# A nanobody against a Flavobacteriaceae monooxygenase

## The starting design

We begin with a nanobody modelled against an antibiotic biosynthesis monooxygenase from Flavobacteriaceae.

The target: MKKSYLTVVAKIEVNETDKTSMLSELKQLVSKSKTEEGNIDYILHTDNDNPNEFFVFEQWTNTEALKKHSQSKHYMQFKKASEGKLKEFVVHKMTEMVI

The starting nanobody: QVQLQESGGGLVQAGGSLRLSCAASGSNLSNYYFGWYRQAPGKEREQVAGIFSDGITSYADSVKGRFTISRDNDTVYLQMNSLKPEDTAVYYCAAQNEEDLYSFNFEAYWGQGTQVTVSS

Structure prediction before any mutation:
């Protein structure tokens, strides 16, 4: 049995020289994303062992909310600001299993 | 690989309507998101409306209730009602593979644009 909401984990590794600017952009992204209809959580994490590695934990009420997020002004702005400044960006879209 | 051609732009008085069309050609567009974007002189290009392969739509707040995006196979339409002078812009159709929406190696295909001019 599966839960109806969606969970997203995004791994974002920034170039060391761009860390300060990218962290500022990530904070803006988080702030704006929390205001979206259908956002349950949007939480920025730092990796305890890898100082240039960040994770964003997200929960969305449904597929429609997540798709609209992908086309939001603040998401598109983050993508543009990140050009050439990331070593890695990996997104996992997941459904919680009931066990 | 994907070619887009807009049509339907023109001059219209405030309060009028226009219907834009975007003809898409290319291999297998069934998993593609299509969007209408606009750019007014001196402004950044902005999203107006979009439609996903499963029929989910999105609209900018400035056009909600006035504009309707729809899709028939590989043709995408934008019905624009109650037009205002601030809707004056070049309107572009764009297509993206939906698998790439969360990718930073983002590739979109763009049409050449069609002018919409709304006179007061």

Numbering runs sequentially along each chain, without an antibody scheme. The residues we meet between 63 and 93 are the target's, and the rest are the nanobody's unless stated otherwise.

The nanobody's first two loops sit on a helical stretch of the target. In CDR1, Tyr33 rests on Gln71 and hydrogen-bonds to it. In CDR2, Phe52 lies against Lys67 and Gln71, Asp54 forms a salt bridge with Lys67, and Ile56 and Ser58 touch Glu64 and Lys68, respectively.

CDR3 reaches from the helices to the strands. Tyr102 contacts Leu66, Ser70, Val91 and Lys93, Phe104 meets Leu86 and Phe89, and the backbones of Leu101 and Ser103 hydrogen-bond to Lys79.

Nothing here is measured: the structures are predictions, and each effect comes from comparing the scores of modelled interfaces. We judge each candidate against the current lead, the best design so far.

## CDR3, between helices and strands

Our first mutation is Phe106 to Arg, at a CDR3 position that only grazes the target's Lys79. The candidate scores below the starting design, and the model cannot place it with confidence. A positive charge beside a lysine may be the trouble.

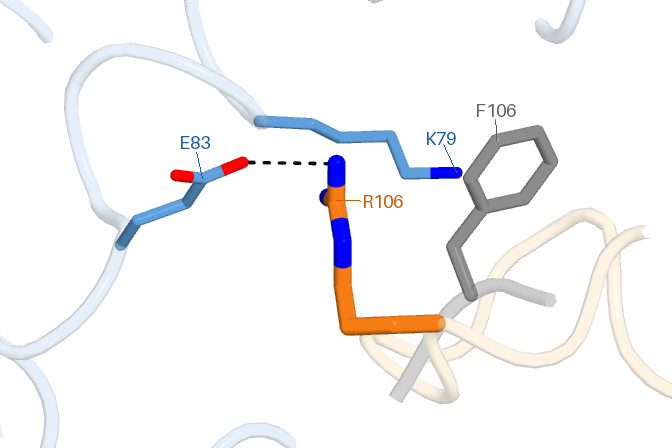
Phe106 to Arg near Lys79 and Glu83, with the old side chain in gray, the new one in orange and the target's residues in blue. Here and below, any dashes link polar atoms that lie close in one sampled model; only those that persist from model to model count as bonds in the text.

Next comes Leu101 to Val, shortening a residue that holds Lys79 through its backbone. This is predicted to be neutral, so we keep the starting design. The hydrogen bond survives, as we might expect when it needs no side chain. Elsewhere, Glu44 gains a salt bridge to Lys80 and Tyr102 loses Val91.

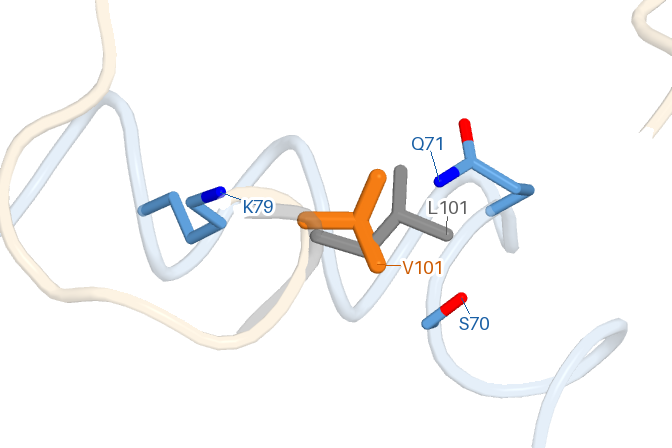
Leu101 to Val, with the target's Ser70, Gln71 and Lys79.

Tyr102 to Trp enlarges the ring that lies among Leu66, Ser70, Val91 and Lys93. The modelled interface improves, and this becomes the current lead. Tryptophan keeps those partners and adds His69 and Tyr75, so its broader ring probably fills the space between helix and strand more completely. Leu101 now touches Ser70 and gives up its bond to Lys79.

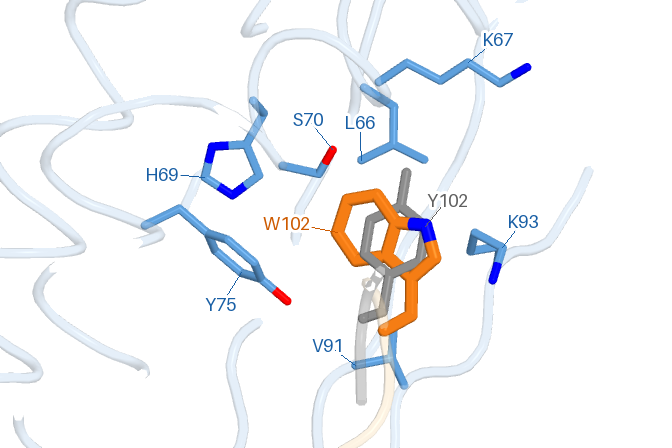
Tyr102 to Trp among the target's Leu66, His69, Ser70, Tyr75, Val91 and Lys93.

In this lead, Leu101 rests on Ser70 and its backbone bonds to Tyr75. We try Leu101 to Arg. Predicted affinity is far lower, and no reliable pose emerges. A long, positive side chain is presumably hard to accommodate near Lys67 and Lys79.

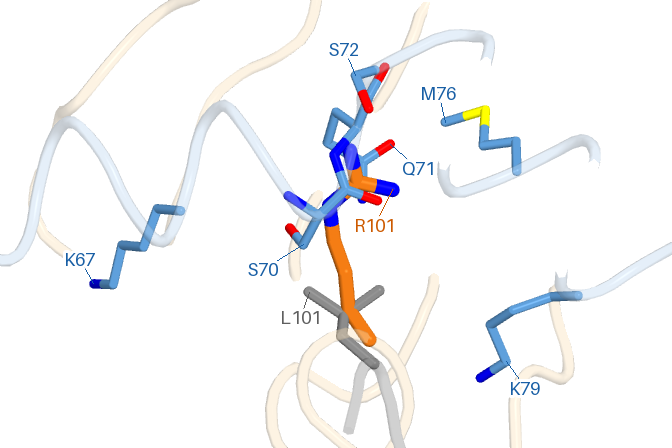
Leu101 to Arg, laid onto the earlier design's pose, near Lys67, Ser70, Gln71 and Lys79.

Now take Phe104 to Leu, where the ring sits against Leu86 and Phe89. The candidate is superior by the score, and we carry it forward. Leucine keeps both contacts and also reaches Glu88, while Ser58 settles against Lys68. A smaller, flexible hydrophobic group may simply fit this patch more comfortably.

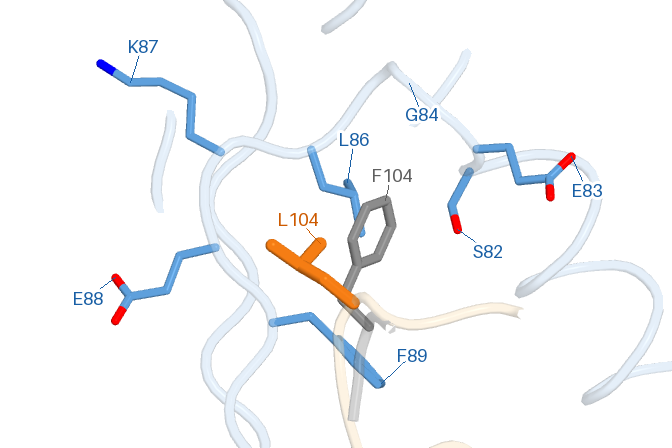
Phe104 to Leu beside the target's Leu86, Glu88 and Phe89.

## Around Lys67, Ser70 and Gln71

Phe52 to Tyr adds a hydroxyl to the CDR2 ring lying on Lys67 and Gln71. The modelled interface deteriorates. Tyrosine keeps Lys67 and makes a hydrogen bond to Ser70, but it leaves Gln71, and Leu101 loses Ser70 amid other shifts. The new bond apparently does not repay the disturbed packing.

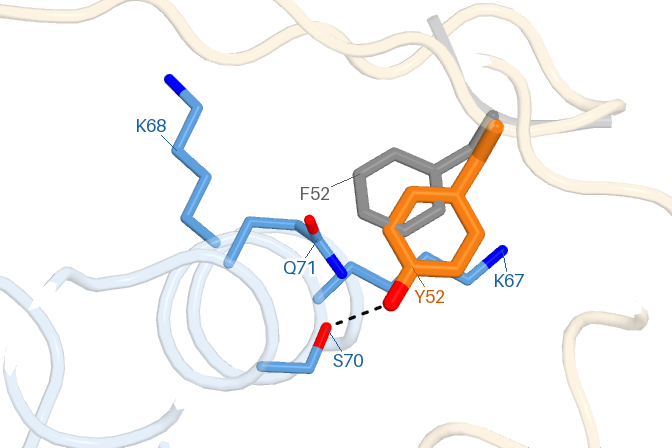
Phe52 to Tyr, with the target's Lys67, Lys68, Ser70 and Gln71.

Ile56 to Val trims the side chain that touches Glu64. The score is essentially unchanged, and isoleucine stays. Valine contacts Lys67 and Lys68 as well as Glu64, while Ser58 loses Lys68, so the contacts seem to be redistributed without a net gain.

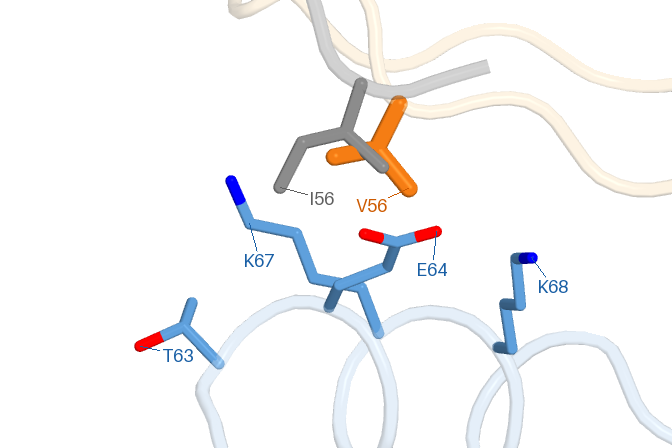
Ile56 to Val near the target's Glu64, Lys67 and Lys68.

We return to CDR3 for Leu101 to Phe, replacing the side chain on Ser70 where the backbone holds Tyr75. This candidate scores above the current lead and replaces it. The ring keeps both interactions and extends to Gln71, although Ser58 slips off Lys68. Nonpolar packing along the helix is a plausible source of the gain.

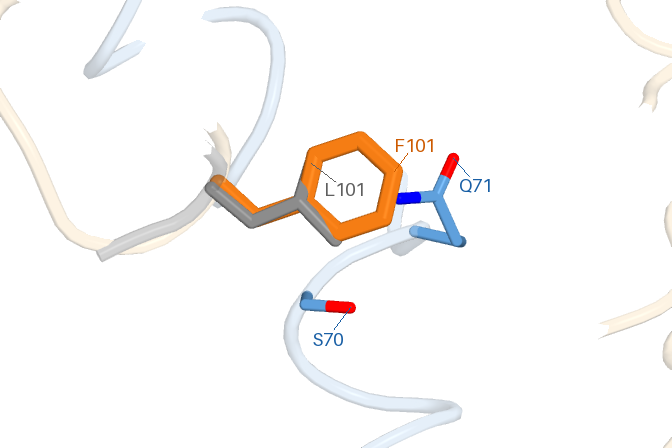
Leu101 to Phe against the target's Ser70 and Gln71.

Ser58 is now only just in touch with Lys68, and we change Ser58 to Tyr. The mutation is predicted to be strongly deleterious. The tyrosine lands on Gln71, which Tyr33, Phe52 and Phe101 already surround. Crowding is a possible cause, though the contacts alone do not explain so large a drop.

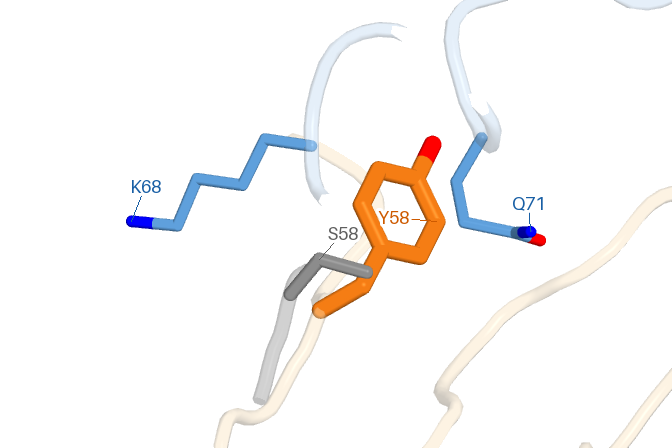
Ser58 to Tyr, with the target's Lys68 and Gln71.

Phe52 to Ile puts a branched side chain in place of the ring on Lys67 and Gln71. The candidate is far inferior by the score, with no dependable pose. Both residues are hydrophobic, so the flat shape and reach of phenylalanine probably matter.

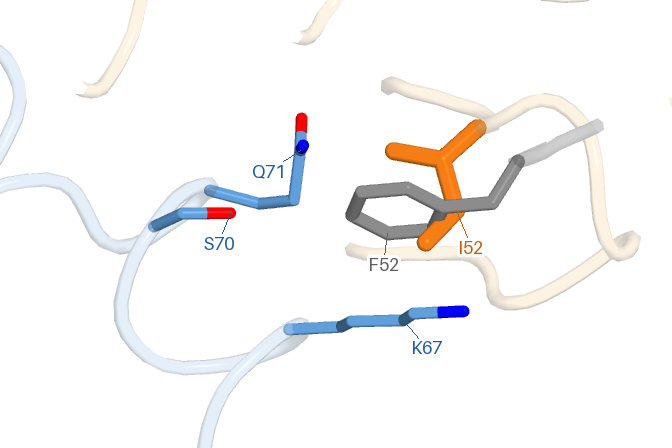
Phe52 to Ile near the target's Lys67, Ser70 and Gln71.

Asp54 to Gln exchanges the salt-bridge partner of Lys67 for a longer, uncharged residue. Predicted affinity falls sharply, and the model no longer settles on a docked position. Glutamine can hydrogen-bond but cannot balance the lysine's charge, which suggests that this ion pair helps anchor CDR2.

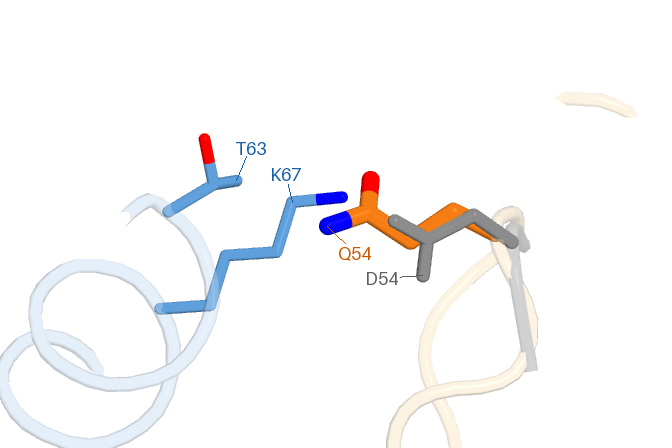
Asp54 to Gln, laid onto the earlier design's pose, beside Thr63 and Lys67.

## CDR3 beside Tyr75 and Met76

Phe101 covers Ser70 and Gln71, with its backbone bonded to Tyr75, and the next mutation is Phe101 to Val. The modelled interface improves, giving us a new lead. Valine keeps Ser70 and the backbone bond, and trades Gln71 for packing against Tyr75. Around it, Gln96 gains a hydrogen bond to Gln71 as Tyr33 loses one, Phe106 reaches Met76, and the backbones of Asp100 and Asn105 release Lys79.

The compact side chain may let the loop reseat itself. Recall that valine made no difference in the starting design. It now has Trp102 and Leu104 as neighbors, so its value seems to depend on that setting.

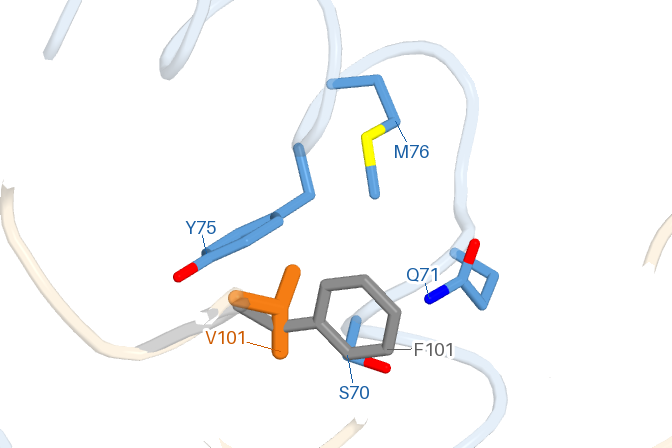
Phe101 to Val among the target's Ser70, Gln71, Tyr75 and Met76.

With Phe106 resting on Met76 and Lys79, we try Phe106 to Tyr. The candidate scores level with the current lead, which we keep. Both contacts remain, so the ring likely does the work and the hydroxyl adds little.

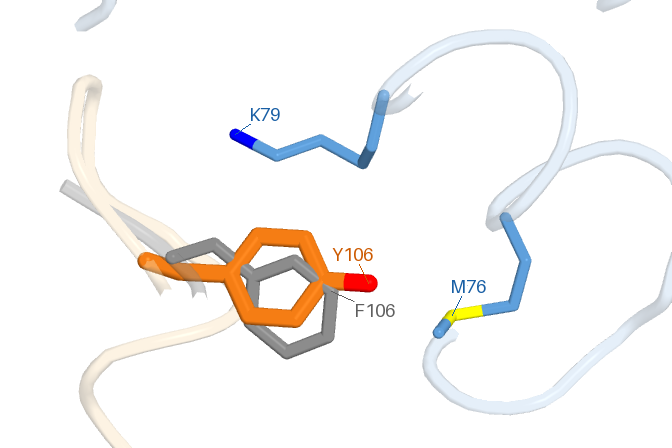
Phe106 to Tyr beside the target's Met76 and Lys79.

Trp102 to Tyr restores the original residue where tryptophan spans Leu66, His69, Ser70, Tyr75, Val91 and Lys93. Predicted affinity is lower. Tyrosine holds only Val91 and Lys93, and Val101 loses its packing on Tyr75. This supports the idea that the larger ring is what bridges helix and strand.

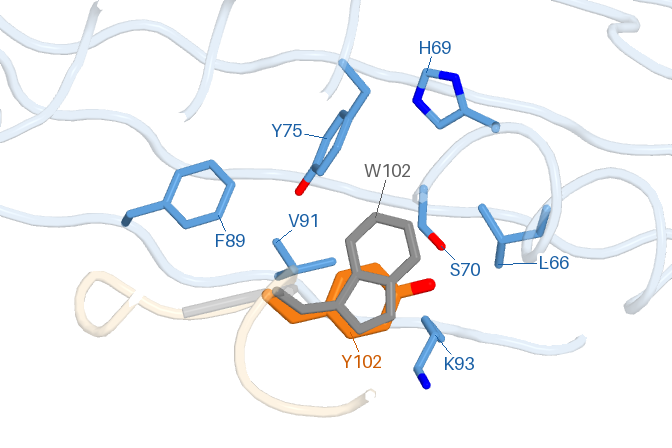
Trp102 to Tyr, with the target's Leu66, His69, Ser70, Tyr75, Val91 and Lys93.

## The helical face from Lys67 to Gln71

Over in CDR1, Tyr33 to Lys replaces the ring that leans on Gln71. The candidate scores far below the current lead, and its placement is uncertain. It removes an aromatic surface and brings a positive charge near Lys67, and either could be responsible.

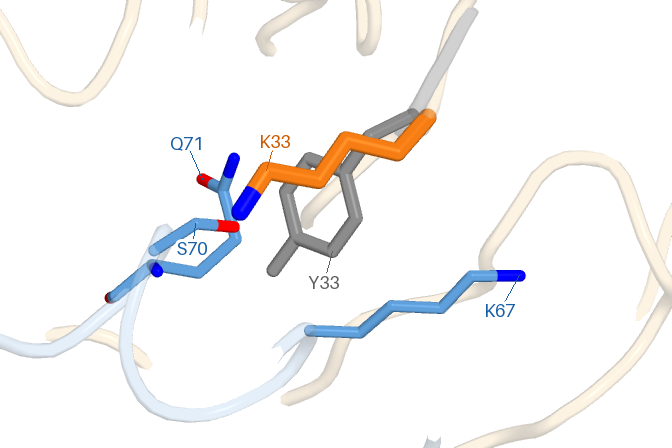
Tyr33 to Lys, laid onto the earlier design's pose, near Lys67, Ser70 and Gln71.

Ser58 to Thr adds a methyl group to a residue that, in this lead, touches Lys68. The effect is predicted to be neutral, and serine stays. Threonine only brushes the lysine, consistent with a marginal contact that tolerates a small side chain.

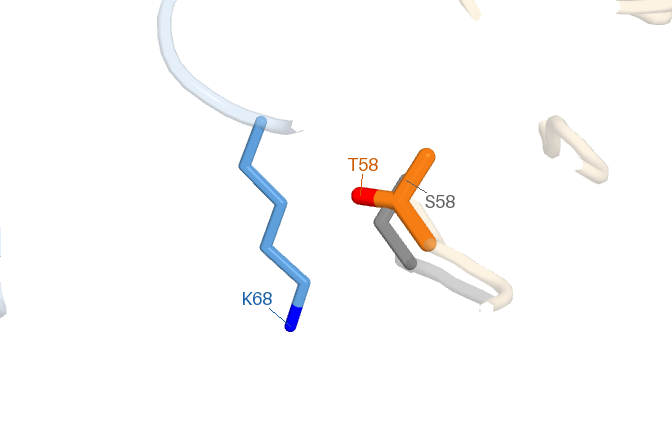
Ser58 to Thr next to the target's Lys68.

Next door, Thr57 to Asp places a negative charge at a position that scarcely reaches Lys68. The score holds steady, so the lead is unchanged. Aspartate is just as remote and forms no salt bridge. An opposite charge seems to need close contact to help.

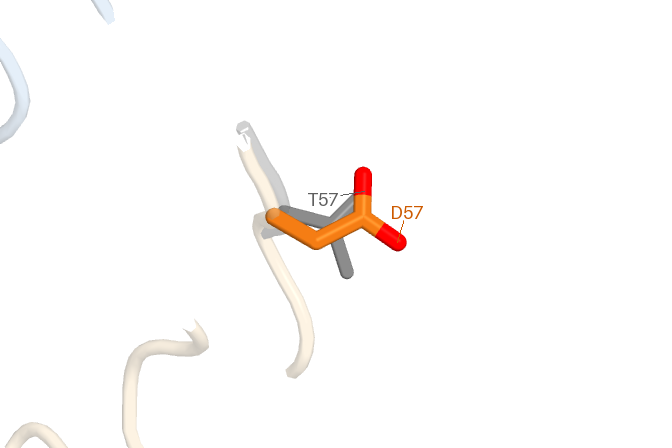
Thr57 to Asp, with no target residue close enough to be drawn.

Val101 to Gln makes a polar residue of the one tucked against Ser70 and Tyr75. This candidate is inferior by the score. Glutamine keeps those contacts and even hydrogen-bonds to the backbone of Ser70, but Trp102 loses His69. The position appears to prefer a nonpolar group that leaves the tryptophan undisturbed.

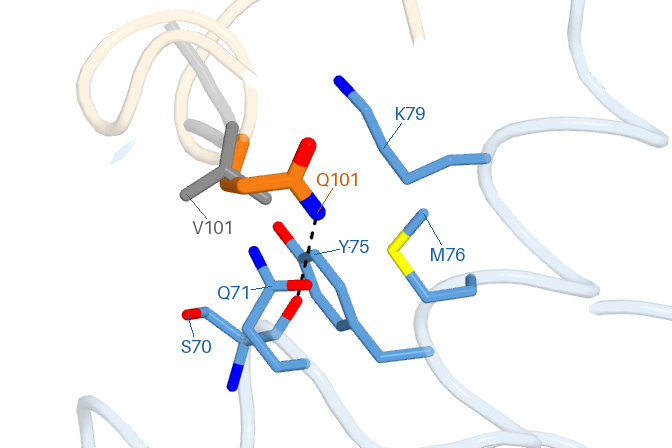
Val101 to Gln near the target's Ser70, Gln71 and Tyr75.

Phe52 to Gly removes the side chain on Lys67 and Gln71 altogether. The modelled interface deteriorates severely. Glycine makes no stable contact, Ile56 leaves Glu64, Gln96 loses Gln71, and Val101 stops packing on Tyr75. Framework residues pick up contacts instead, Tyr37 with Gln71 and Met76, and Glu44 with the target's Lys32. The ring probably helps set the orientation of the whole nanobody.

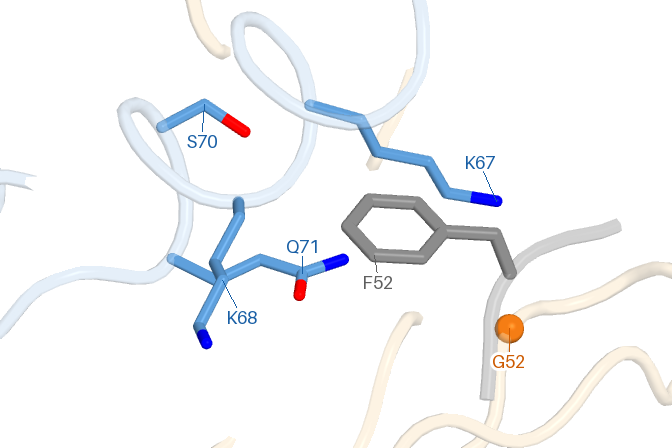
Phe52 to Gly, with the target's Lys67, Lys68, Ser70 and Gln71.

## The complex as a whole

The best design carries three CDR3 mutations relative to the start: Leu101 to Val, Tyr102 to Trp and Phe104 to Leu.

Its sequence: QVQLQESGGGLVQAGGSLRLSCAASGSNLSNYYFGWYRQAPGKEREQVAGIFSDGITSYADSVKGRFTISRDNDTVYLQMNSLKPEDTAVYYCAAQNEEDVWSLNFEAYWGQGTQVTVSS

It scores far above the starting design, and its interface is predicted with confidence. The model also shows salt bridges from Glu44 to Lys73 and from Glu99 to Lys93, neither of which we tested by mutation.

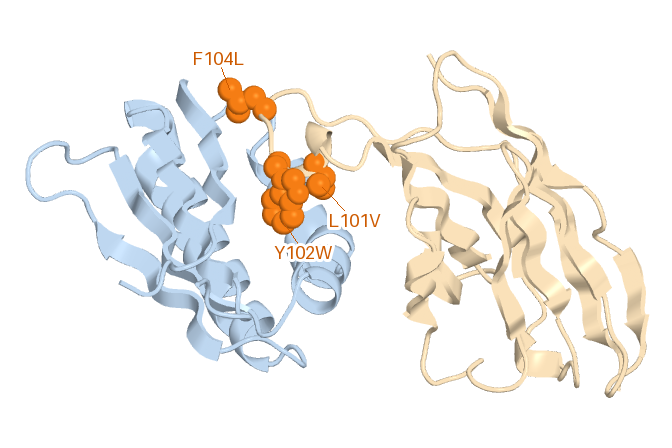
The final complex, with the target in pale blue, the nanobody in pale orange and the side chains that differ from the start as orange spheres.

## What this target wants

In CDR3, the predictions favor nonpolar side chains of well-matched size. Position 102 wants tryptophan, broad enough to reach from Leu66, His69, Ser70 and Tyr75 to Val91 and Lys93. Alongside it, they favor a compact valine at 101 against Ser70 and Tyr75, and leucine at 104 on Leu86 and Phe89. Either phenylalanine or tyrosine serves at 106, over Met76 and Lys79.

In CDR1 and CDR2, they favor keeping Tyr33 on Gln71, Phe52 across Lys67 and Gln71, and the negative charge of Asp54 at Lys67. Positions 56 to 58 tolerate modest changes without gaining from them.

The predictions argue against positive side chains at 33, 101 and 106 on this lysine-rich surface, against a bulky ring at 58, and against giving up the phenylalanine at 52. They also warn against trading packing for a hydrogen bond: Tyr52 and Gln101 each add one, and each has lower predicted affinity.